Nanobody design against ribosomal protein uL29

The target is the bacterial large ribosomal subunit protein uL29.

Target sequence: MKEIKDLNLKELKKLNDLDEKALKAELSTSAKNLYVLSMKKEVGELKQTHLIKALRRYIAQVKTVANSKGLNIG

Starting nanobody, numbered sequentially along the chain: QVQLVESGGGLAQAGGSLRLSCAASGRTSSIKMMAWFRQPPGKEREFVAAGFTKDGTTYYADSVKGRFTISRDNAKNTVYLQMNSLKPEDTAVYYCAARAILGGNPDYHKIYWGQGTQVTVSS

Predicted complex (target, then binder):
Amino acid sequence: MKEIKDLNLKELKKLNDLDEKALKAELSTSAKNLYVLSMKKEVGELKQTHLIKALRRYIAQVKTVANSKGLNIG
Amino acid sequence: QVQLVESGGGLAQAGGSLRLSCAASGRTSSIKMMAWFRQPPGKEREFVAAGFTKDGTTYYADSVKGRFTISRDNAKNTVYLQMNSLKPEDTAVYYCAARAILGGNPDYHKIYWGQGTQVTVSS
């Protein structure tokens, strides 16, 4: 993962269209990507460390969209 | 409180195969992800593959996709790396890693590393 586009992050408009199952999948996938990026950072492999911040922000967006729909996705 | 021991490294010819093992012991129930990294001669350690405990999701570096497979034997707390179609560029010390929740708190994670096993691929 070298650029923000490599994370396959969805725009807010698209996130608002997702159902509960799809929002859970987005959260799960993003959390796993964050685990891998964090390990790469620890060994010095991750040169674009801003990707971690972008992914954390995205995870927060997914949770906010779920809350606005009254969903508990984790 | 997690110990990782790699095995299965050695010498292979280009095009050959090797299977690495990483046995985890200690507080293994806290492990959420196990991964393989490698350090080629004179280079930084780089990601190879990861496998997630809960749902078995796998990730691979682009350089190994289609050639390497990570798998797990939950009964043995062991993760494997099947390396096929080996290339001289795969020569490295291979390290097993585990990311685990520390002290039962999901906000605290620690990364544990094995000692490494040498893989040498000759042309």
């Amino acid at each position: 993962m070298k650029e923000i586009k490599d994370l396959n992050l969805k725009e807010l408009k698209k996130l608002n269209d997702l159902d509960e199952k799809a929002l859970k999948a987005e959260l799960s996938t993003s959390a796993k990507n964050l685990y891998v990026l964090s390990m790469k950072k620890e060994v010095g492999e991750l040169k674009q460390t801003h990707l971690i911040k972008a992914l954390r922000r995205y995870i927060a967006q997914v949770k906010t969209v779920a809350n606005s729909k009254g969903l508990n996705i984790g | 409180q997690v110990q990782l021991v790699e095995s299965g490294g050695g010498l292979a010819q280009a095009g050959g195969s090797l299977r690495l093992s990483c046995a985890a012991s200690g507080r293994t129930s806290s492990i959420k992800m196990m991964a393989w990294f490698r350090q080629p001669p004179g280079k930084e350690r780089e990601f190879v593959a990861a496998g997630f405990t809960k749902d078995g999701t796998t990730y691979y570096a682009d350089s190994v996709k289609g050639r390497f497979t990570i798998s797990r034997d939950n009964a043995k707390n062991t993760v494997y790396l099947q390396m096929n179609s080996l290339k001289p560029e795969d020569t490295a010390v291979y390290y097993c890693a585990a990311r685990a929740i520390l002290g039962g708190n999901p906000d605290y994670h620690k990364i544990y590393w094995g000692q490494g096993t040498q893989v040498t691929v000759s042309s």

All structures here are predictions, and the effect of each mutation is inferred from the modelled interface rather than measured.

Design 1. With the starting nanobody as the template, is changing its lysine 32 to proline (CDR1) and arginine 99 to glycine (CDR3) better, worse or a tie? Result: A predicted tie, so the template stays. Pro32 rests against target Tyr35 as the lysine did. Gly99 gives up the arginine's packing on that ring, and the nanobody's His109 loses its hydrogen bond to it. Neither original side chain appears essential.

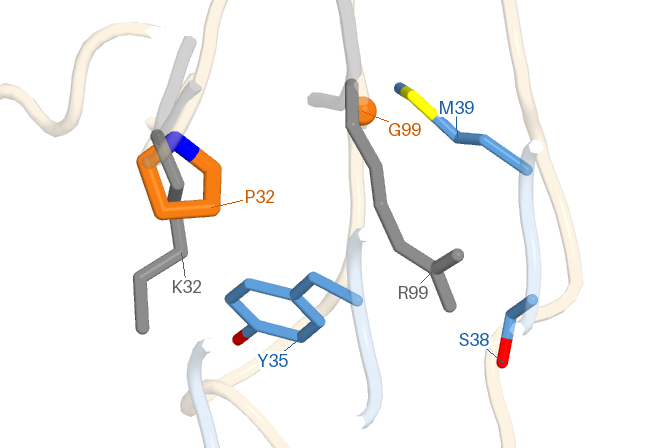
Arginine 99 to glycine and lysine 32 to proline near target Tyr35, Ser38 and Met39, with old side chains gray, new ones orange and target residues blue. In every panel, a dashed line is a polar contact in that particular model; the discussion ignores those that don't recur across predictions.

Design 2. Is predicted binding worse or better with phenylalanine 52 to arginine (CDR2) and isoleucine 111 to threonine (CDR3)? Result: Far worse. In the template, Phe52 lies against target Lys32, Tyr35 and Val36, and Ile111 against target Met39 and Glu42. The variant has no reliable docked position, so its contacts are unknown. Replacing a ring with a positive charge beside the target's lysine is one plausible cause.

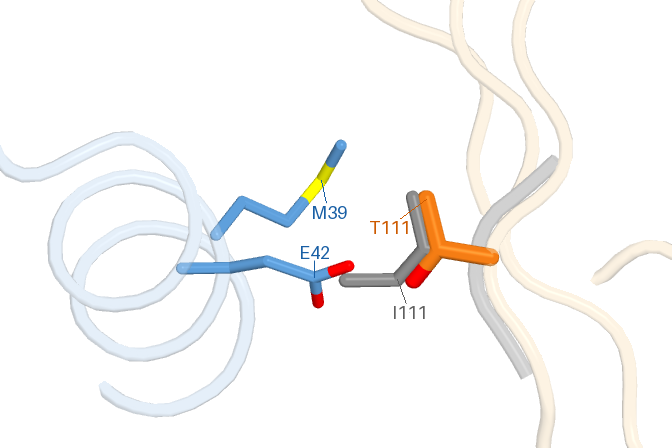
Isoleucine 111 to threonine, overlaid on the template's pose, near target Met39 and Glu42.

Design 3. Consider phenylalanine 52 to leucine and arginine 99 to phenylalanine. Do they raise, lower or preserve predicted binding? Result: They lower it. Leu52 still meets target Lys32 and Tyr35 but misses Val36, while Phe99 packs on target Tyr35 and Ser38. The nanobody's Asp55 loses its salt bridge to target Lys32, and Thr57 its hydrogen bond, suggesting that CDR2 sits less securely.

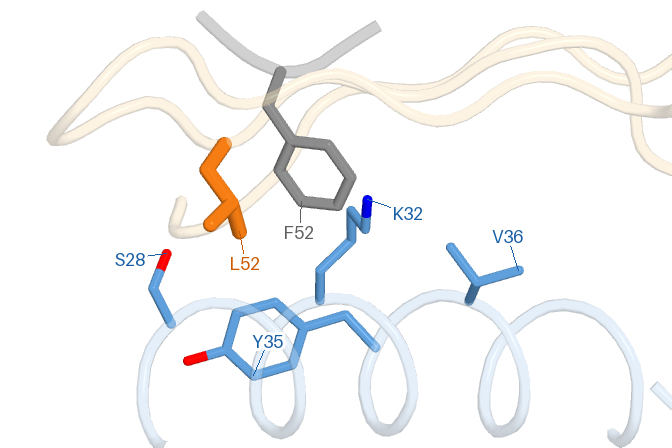
Phenylalanine 52 to leucine near target Lys32, Tyr35 and Val36.

Design 4. Do arginine 99 to methionine and aspartate 107 to phenylalanine, both in CDR3, compromise predicted binding? Result: No, they strengthen it, and this becomes the template. Met99 keeps target Tyr35 and adds Met39. Asp107 had no stable partner, whereas Phe107 packs against target Leu34, Arg56 and Ile59. The nanobody's Ile101 also reaches Tyr35 as His109 leaves it. Greater nonpolar coverage probably helps, though the credit cannot be divided between the mutations.

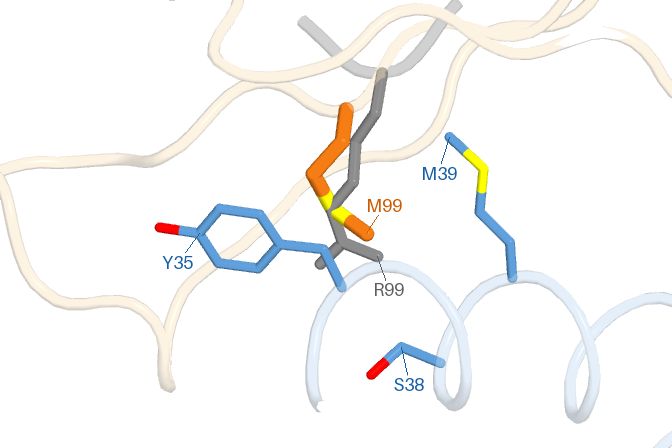
Arginine 99 to methionine near target Tyr35, Ser38 and Met39.

Design 5. Do phenylalanine 52 to isoleucine and isoleucine 111 to valine weaken or strengthen predicted binding? Result: They weaken it. Val111 retains target Met39 and Glu42, but Ile52 holds only target Lys32 and loses Tyr35. Hydrogen bonds from the nanobody's Tyr59 to target Asn33 and from its Trp113 to target Glu42 also disappear. Both side chains are smaller and may fill the interface less well.

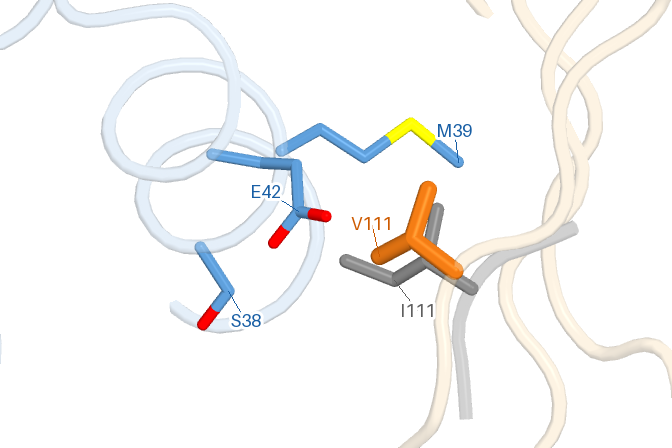
Isoleucine 111 to valine near target Ser38, Met39 and Glu42.

Design 6. Do phenylalanine 52 to isoleucine and isoleucine 101 to proline (CDR3) weaken the modelled interaction? Result: Yes, greatly. Both positions lose their packing on target Tyr35, as does the nanobody's Pro106, and its Phe107 slips off target Leu34. New CDR3 contacts do not compensate. Proline restricts the backbone and may reshape the loop around the target's tyrosine.

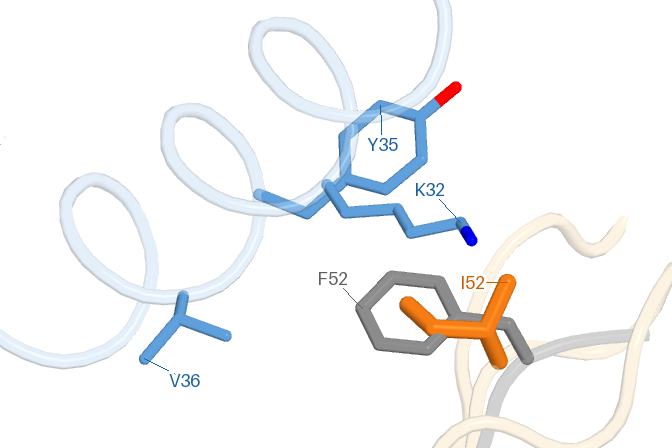
Phenylalanine 52 to isoleucine near target Lys32, Tyr35 and Val36.

Design 7. Better, worse or tie: how does threonine 57 to phenylalanine (CDR2) with isoleucine 111 to asparagine compare? Result: A predicted tie, and the template is unchanged. Phe57 packs on target Lys32 but cannot make the threonine's hydrogen bond. Asn111 keeps target Met39 and Glu42 and hydrogen-bonds to the glutamate. Gain and loss may cancel, and position 111 apparently accepts a polar side chain.

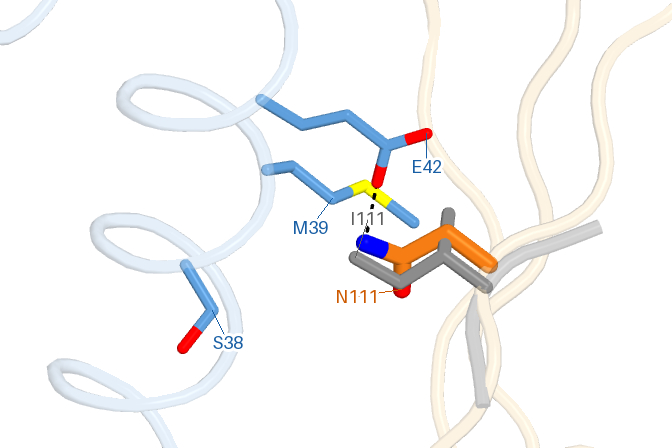
Isoleucine 111 to asparagine near target Ser38, Met39 and Glu42.

Design 8. Is modelled binding worse or better with aspartate 55 to threonine (CDR2) and isoleucine 101 to tyrosine? Result: Much worse. Asp55 formed a salt bridge with target Lys32, and Ile101 packed on target Tyr35. The prediction no longer settles on a binding arrangement. Neutral threonine cannot replace the charge pairing, and tyrosine may be too bulky, but either mutation could be responsible.

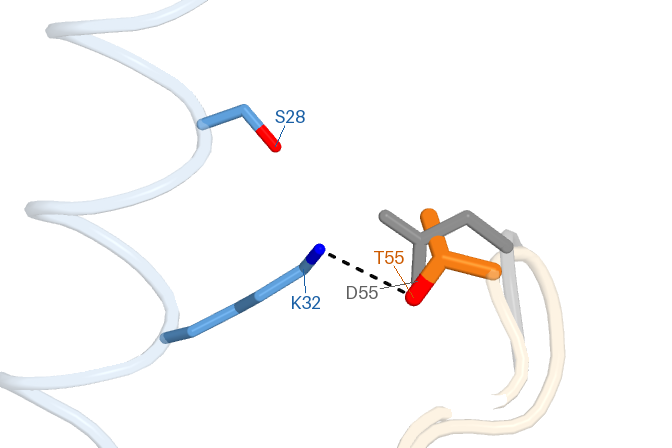
Aspartate 55 to threonine near target Ser28 and Lys32.

Design 9. Consider alanine 50 to tryptophan (CDR2) and isoleucine 111 to leucine. Is predicted binding raised, lowered or preserved? Result: Lowered. Ala50 only grazed target Val36, whereas Trp50 packs on it and on target Lys40. Leu111 keeps the isoleucine's partners. However, the nanobody's Phe47 loses Lys40 and its Tyr59 loses the bond to target Asn33, so the large ring may displace its neighbors.

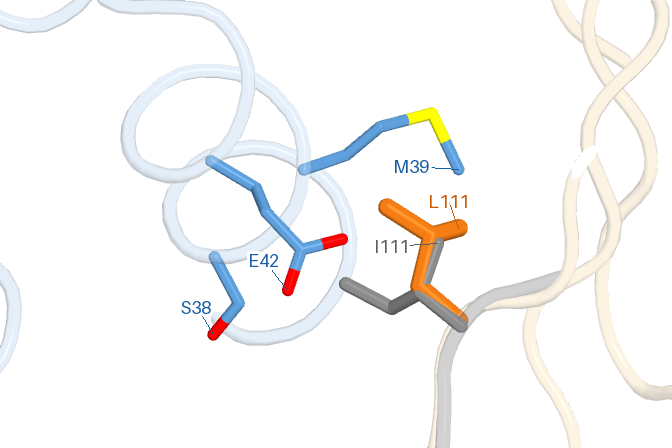
Isoleucine 111 to leucine near target Ser38, Met39 and Glu42.

Design 10. Do alanine 35 to glycine (CDR1) and alanine 98 to tyrosine (CDR3) compromise predicted binding? Result: Yes, severely. Ala35 packed against target Met39 and Ala98 brushed it, but neither replacement makes a lasting target contact. The nanobody's Ala97 loses Met39 too. Removing a methyl group and adding a ring nearby probably spoils the fit around this methionine.

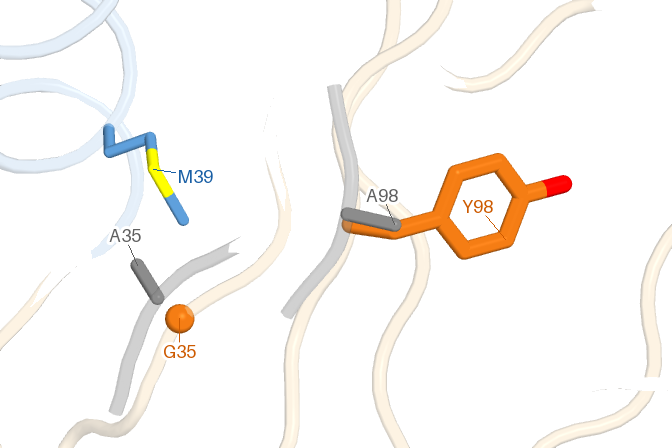
Alanine 35 to glycine and alanine 98 to tyrosine near target Met39.

Design 11. Is predicted binding weakened or strengthened by phenylalanine 52 to isoleucine with alanine 98 to methionine? Result: Weakened. Met98, like the alanine, hardly reaches target Met39. Ile52 again loses target Tyr35, and the nanobody's Tyr59 again loses its bond to target Asn33. This recurrence with different partner mutations suggests that isoleucine is a poor substitute for the flat ring.

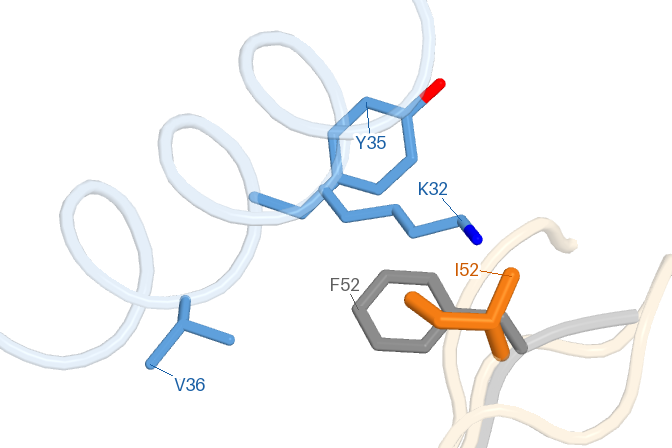
Phenylalanine 52 to isoleucine beside target Lys32, Tyr35 and Val36.

Design 12. Do isoleucine 101 to leucine and glycine 104 to arginine, both in CDR3, weaken the modelled interaction? Result: No, it is predicted to tighten, and this design becomes the template. Leu101 packs on target Tyr35 as the isoleucine did, and position 104 has no steady target partner before or after. The contacts do not explain the gain.

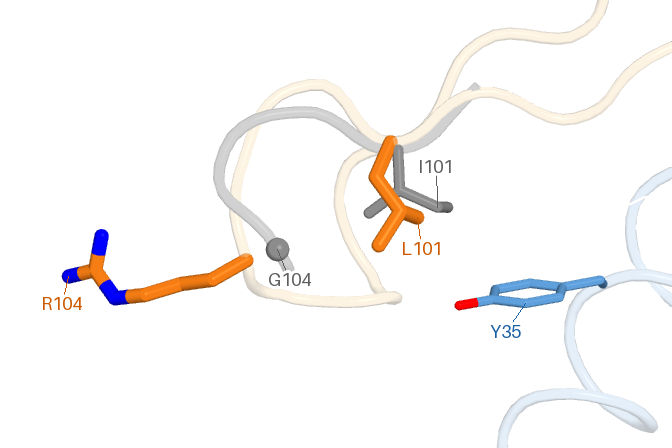
Isoleucine 101 to leucine and glycine 104 to arginine, with target Tyr35.

Design 13. Is tyrosine 59 to leucine (CDR2) with alanine 98 to aspartate better, worse or a tie? Result: Worse in the prediction. Tyr59 hydrogen-bonded to target Asn33 and packed on target Val36, and Leu59 only skims them. Asp98 remains marginal to target Met39. The nanobody's Leu101 and Pro106 lose target Tyr35, hinting that the new charge disturbs the base of CDR3.

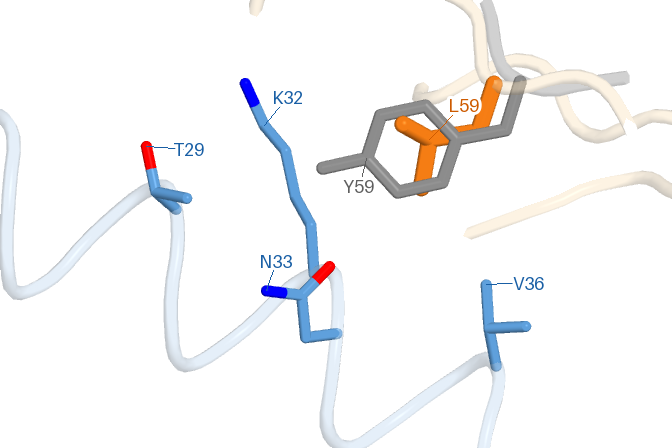
Tyrosine 59 to leucine near target Lys32, Asn33 and Val36.

Design 14. Is predicted binding worse or better with threonine 57 to arginine and alanine 97 to aspartate (CDR3)? Result: Far worse. Thr57 hydrogen-bonded to target Lys32, and Ala97 packed on target Met39. No trustworthy complex emerges for the variant. Arginine could repel the lysine, and burying aspartate against methionine would be costly, but the two effects cannot be separated.

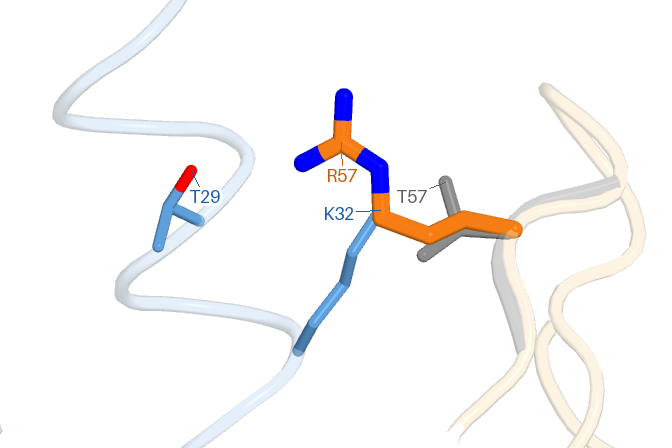
Threonine 57 to arginine, overlaid on the template's pose, near target Thr29 and Lys32.

Design 15. Consider tyrosine 59 to isoleucine and methionine 99 to leucine. Do they raise, lower or preserve predicted binding? Result: They raise it, and both enter the template. Ile59 keeps target Val36 but gives up the bond to Asn33, while Leu99 keeps target Tyr35 but leaves Met39. The nanobody's His109 now hydrogen-bonds to target Ser38, and its Ile111 packs there. A better-seated CDR3 may outweigh the losses.

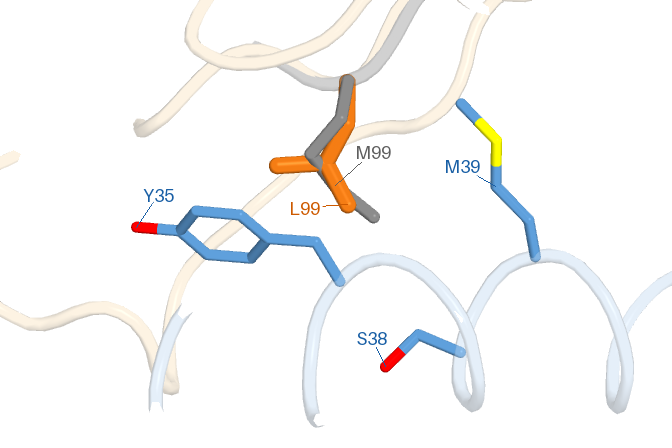
Methionine 99 to leucine near target Tyr35, Ser38 and Met39.

Design 16. Do methionine 33 to aspartate (CDR1) and leucine 99 to asparagine compromise predicted binding? Result: Yes, badly. Met33 spanned target Tyr35, Val36 and Met39, whereas Asp33 reaches only Tyr35. Asn99 still touches that ring, but the nanobody's Ala97 loses Met39. Short polar side chains probably shed their water here without finding compensating partners.

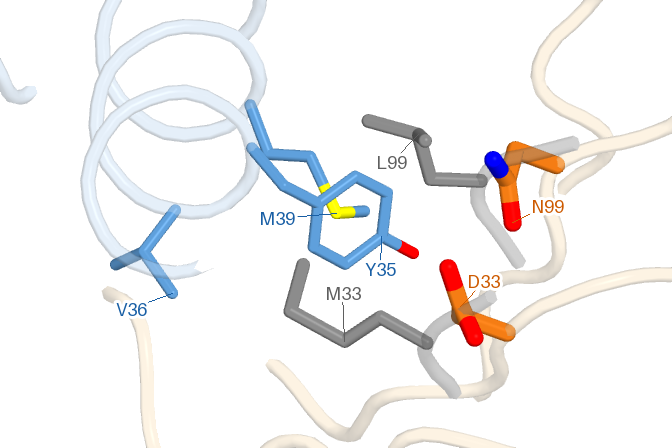
Methionine 33 to aspartate and leucine 99 to asparagine near target Tyr35, Val36 and Met39.

Design 17. Do lysine 32 to proline and isoleucine 59 to tyrosine weaken or strengthen predicted binding? Result: Neither; it is about steady, and the template stays. Pro32 again preserves contact with target Tyr35. Tyr59 keeps target Val36, adds target Lys32 and restores the bond to Asn33, but the nanobody's Phe52 loses Tyr35. The exchange appears to bring no net benefit.

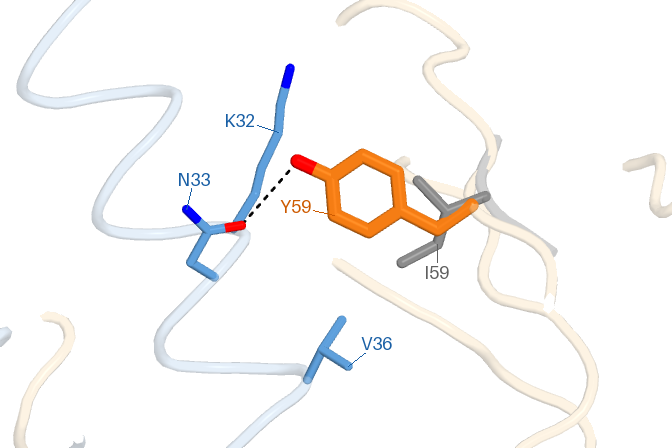
Isoleucine 59 to tyrosine near target Lys32, Asn33 and Val36.

Design 18. Do leucine 101 to proline and phenylalanine 107 to tyrosine weaken the modelled interaction? Result: Yes, they weaken it. Pro101 leaves target Tyr35, as in design 6. Tyr107 keeps target Leu34 and Arg56 but loses target Ile59, and the nanobody's His109 and Ile111 lose target Ser38. Proline may distort the loop, or the added hydroxyl may suit this largely nonpolar patch poorly.

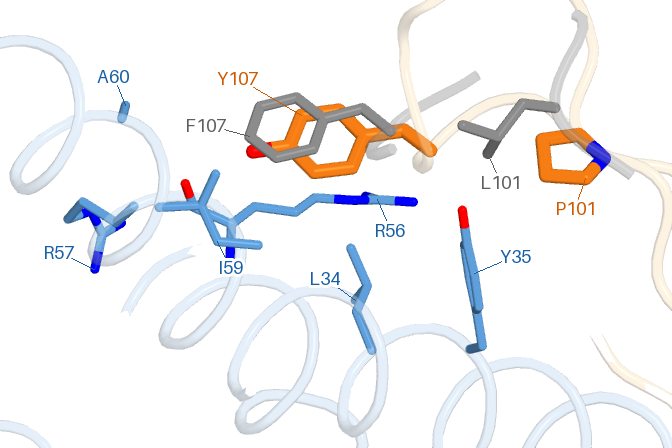
Phenylalanine 107 to tyrosine and leucine 101 to proline near target Leu34, Tyr35, Arg56 and Ile59.

Design 19. Better, worse or tie: how does threonine 53 to proline (CDR2) with isoleucine 59 to tyrosine compare? Result: A predicted tie, so the template stays. Neither residue at 53 engages the target steadily. Tyr59 keeps target Val36, adds target Met1 and Lys32, and bonds to Asn33, while the nanobody's Phe52 again loses target Tyr35. Position 59 seems to accept tyrosine and isoleucine about equally.

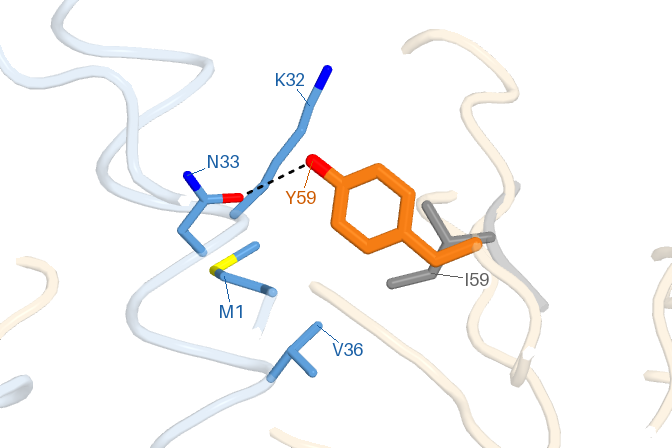
Isoleucine 59 to tyrosine near target Met1, Lys32, Asn33 and Val36.

The best overall is design 15, which has a confidently modelled interface and is predicted to bind far better than the start. It carries tyrosine 59 to isoleucine, arginine 99 to leucine, isoleucine 101 to leucine, glycine 104 to arginine and aspartate 107 to phenylalanine.

Final sequence: QVQLVESGGGLAQAGGSLRLSCAASGRTSSIKMMAWFRQPPGKEREFVAAGFTKDGTTIYADSVKGRFTISRDNAKNTVYLQMNSLKPEDTAVYYCAALALLGRNPFYHKIYWGQGTQVTVSS

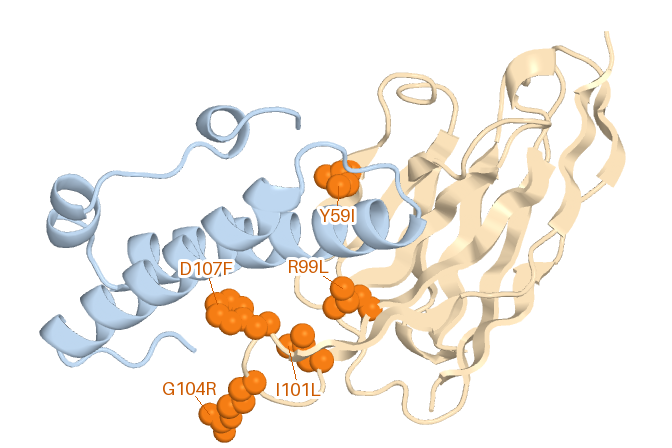
The whole final complex, with the target pale blue, the nanobody pale orange and side chains that differ from the start as orange spheres.

The predictions favor nonpolar cover for the target helix bearing Tyr35, Val36 and Met39. On the nanobody, that means methionine at 33, phenylalanine at 52, leucine at 99 and 101, and small alanines at 35 and 97. Phenylalanine at 107 extends the cover to target Leu34, Arg56 and Ile59, while the framework's Phe37, Phe47 and Trp113 together cover target Lys40 and Val43.

Polar groups are favored where they have partners: nanobody Asp55 and Thr57 at target Lys32, His109 at target Ser38, and Trp113 at target Glu42. There is some latitude in the nanobody, with lysine or proline at 32, isoleucine or tyrosine at 59, and isoleucine or asparagine at 111.

Because mutations came in pairs, the cautions are inferences. The predictions argue against replacing the nanobody's Phe52 or Ala98, putting proline at 101 or tryptophan at 50, placing aspartate beside target Met39, or bringing arginine close to target Lys32.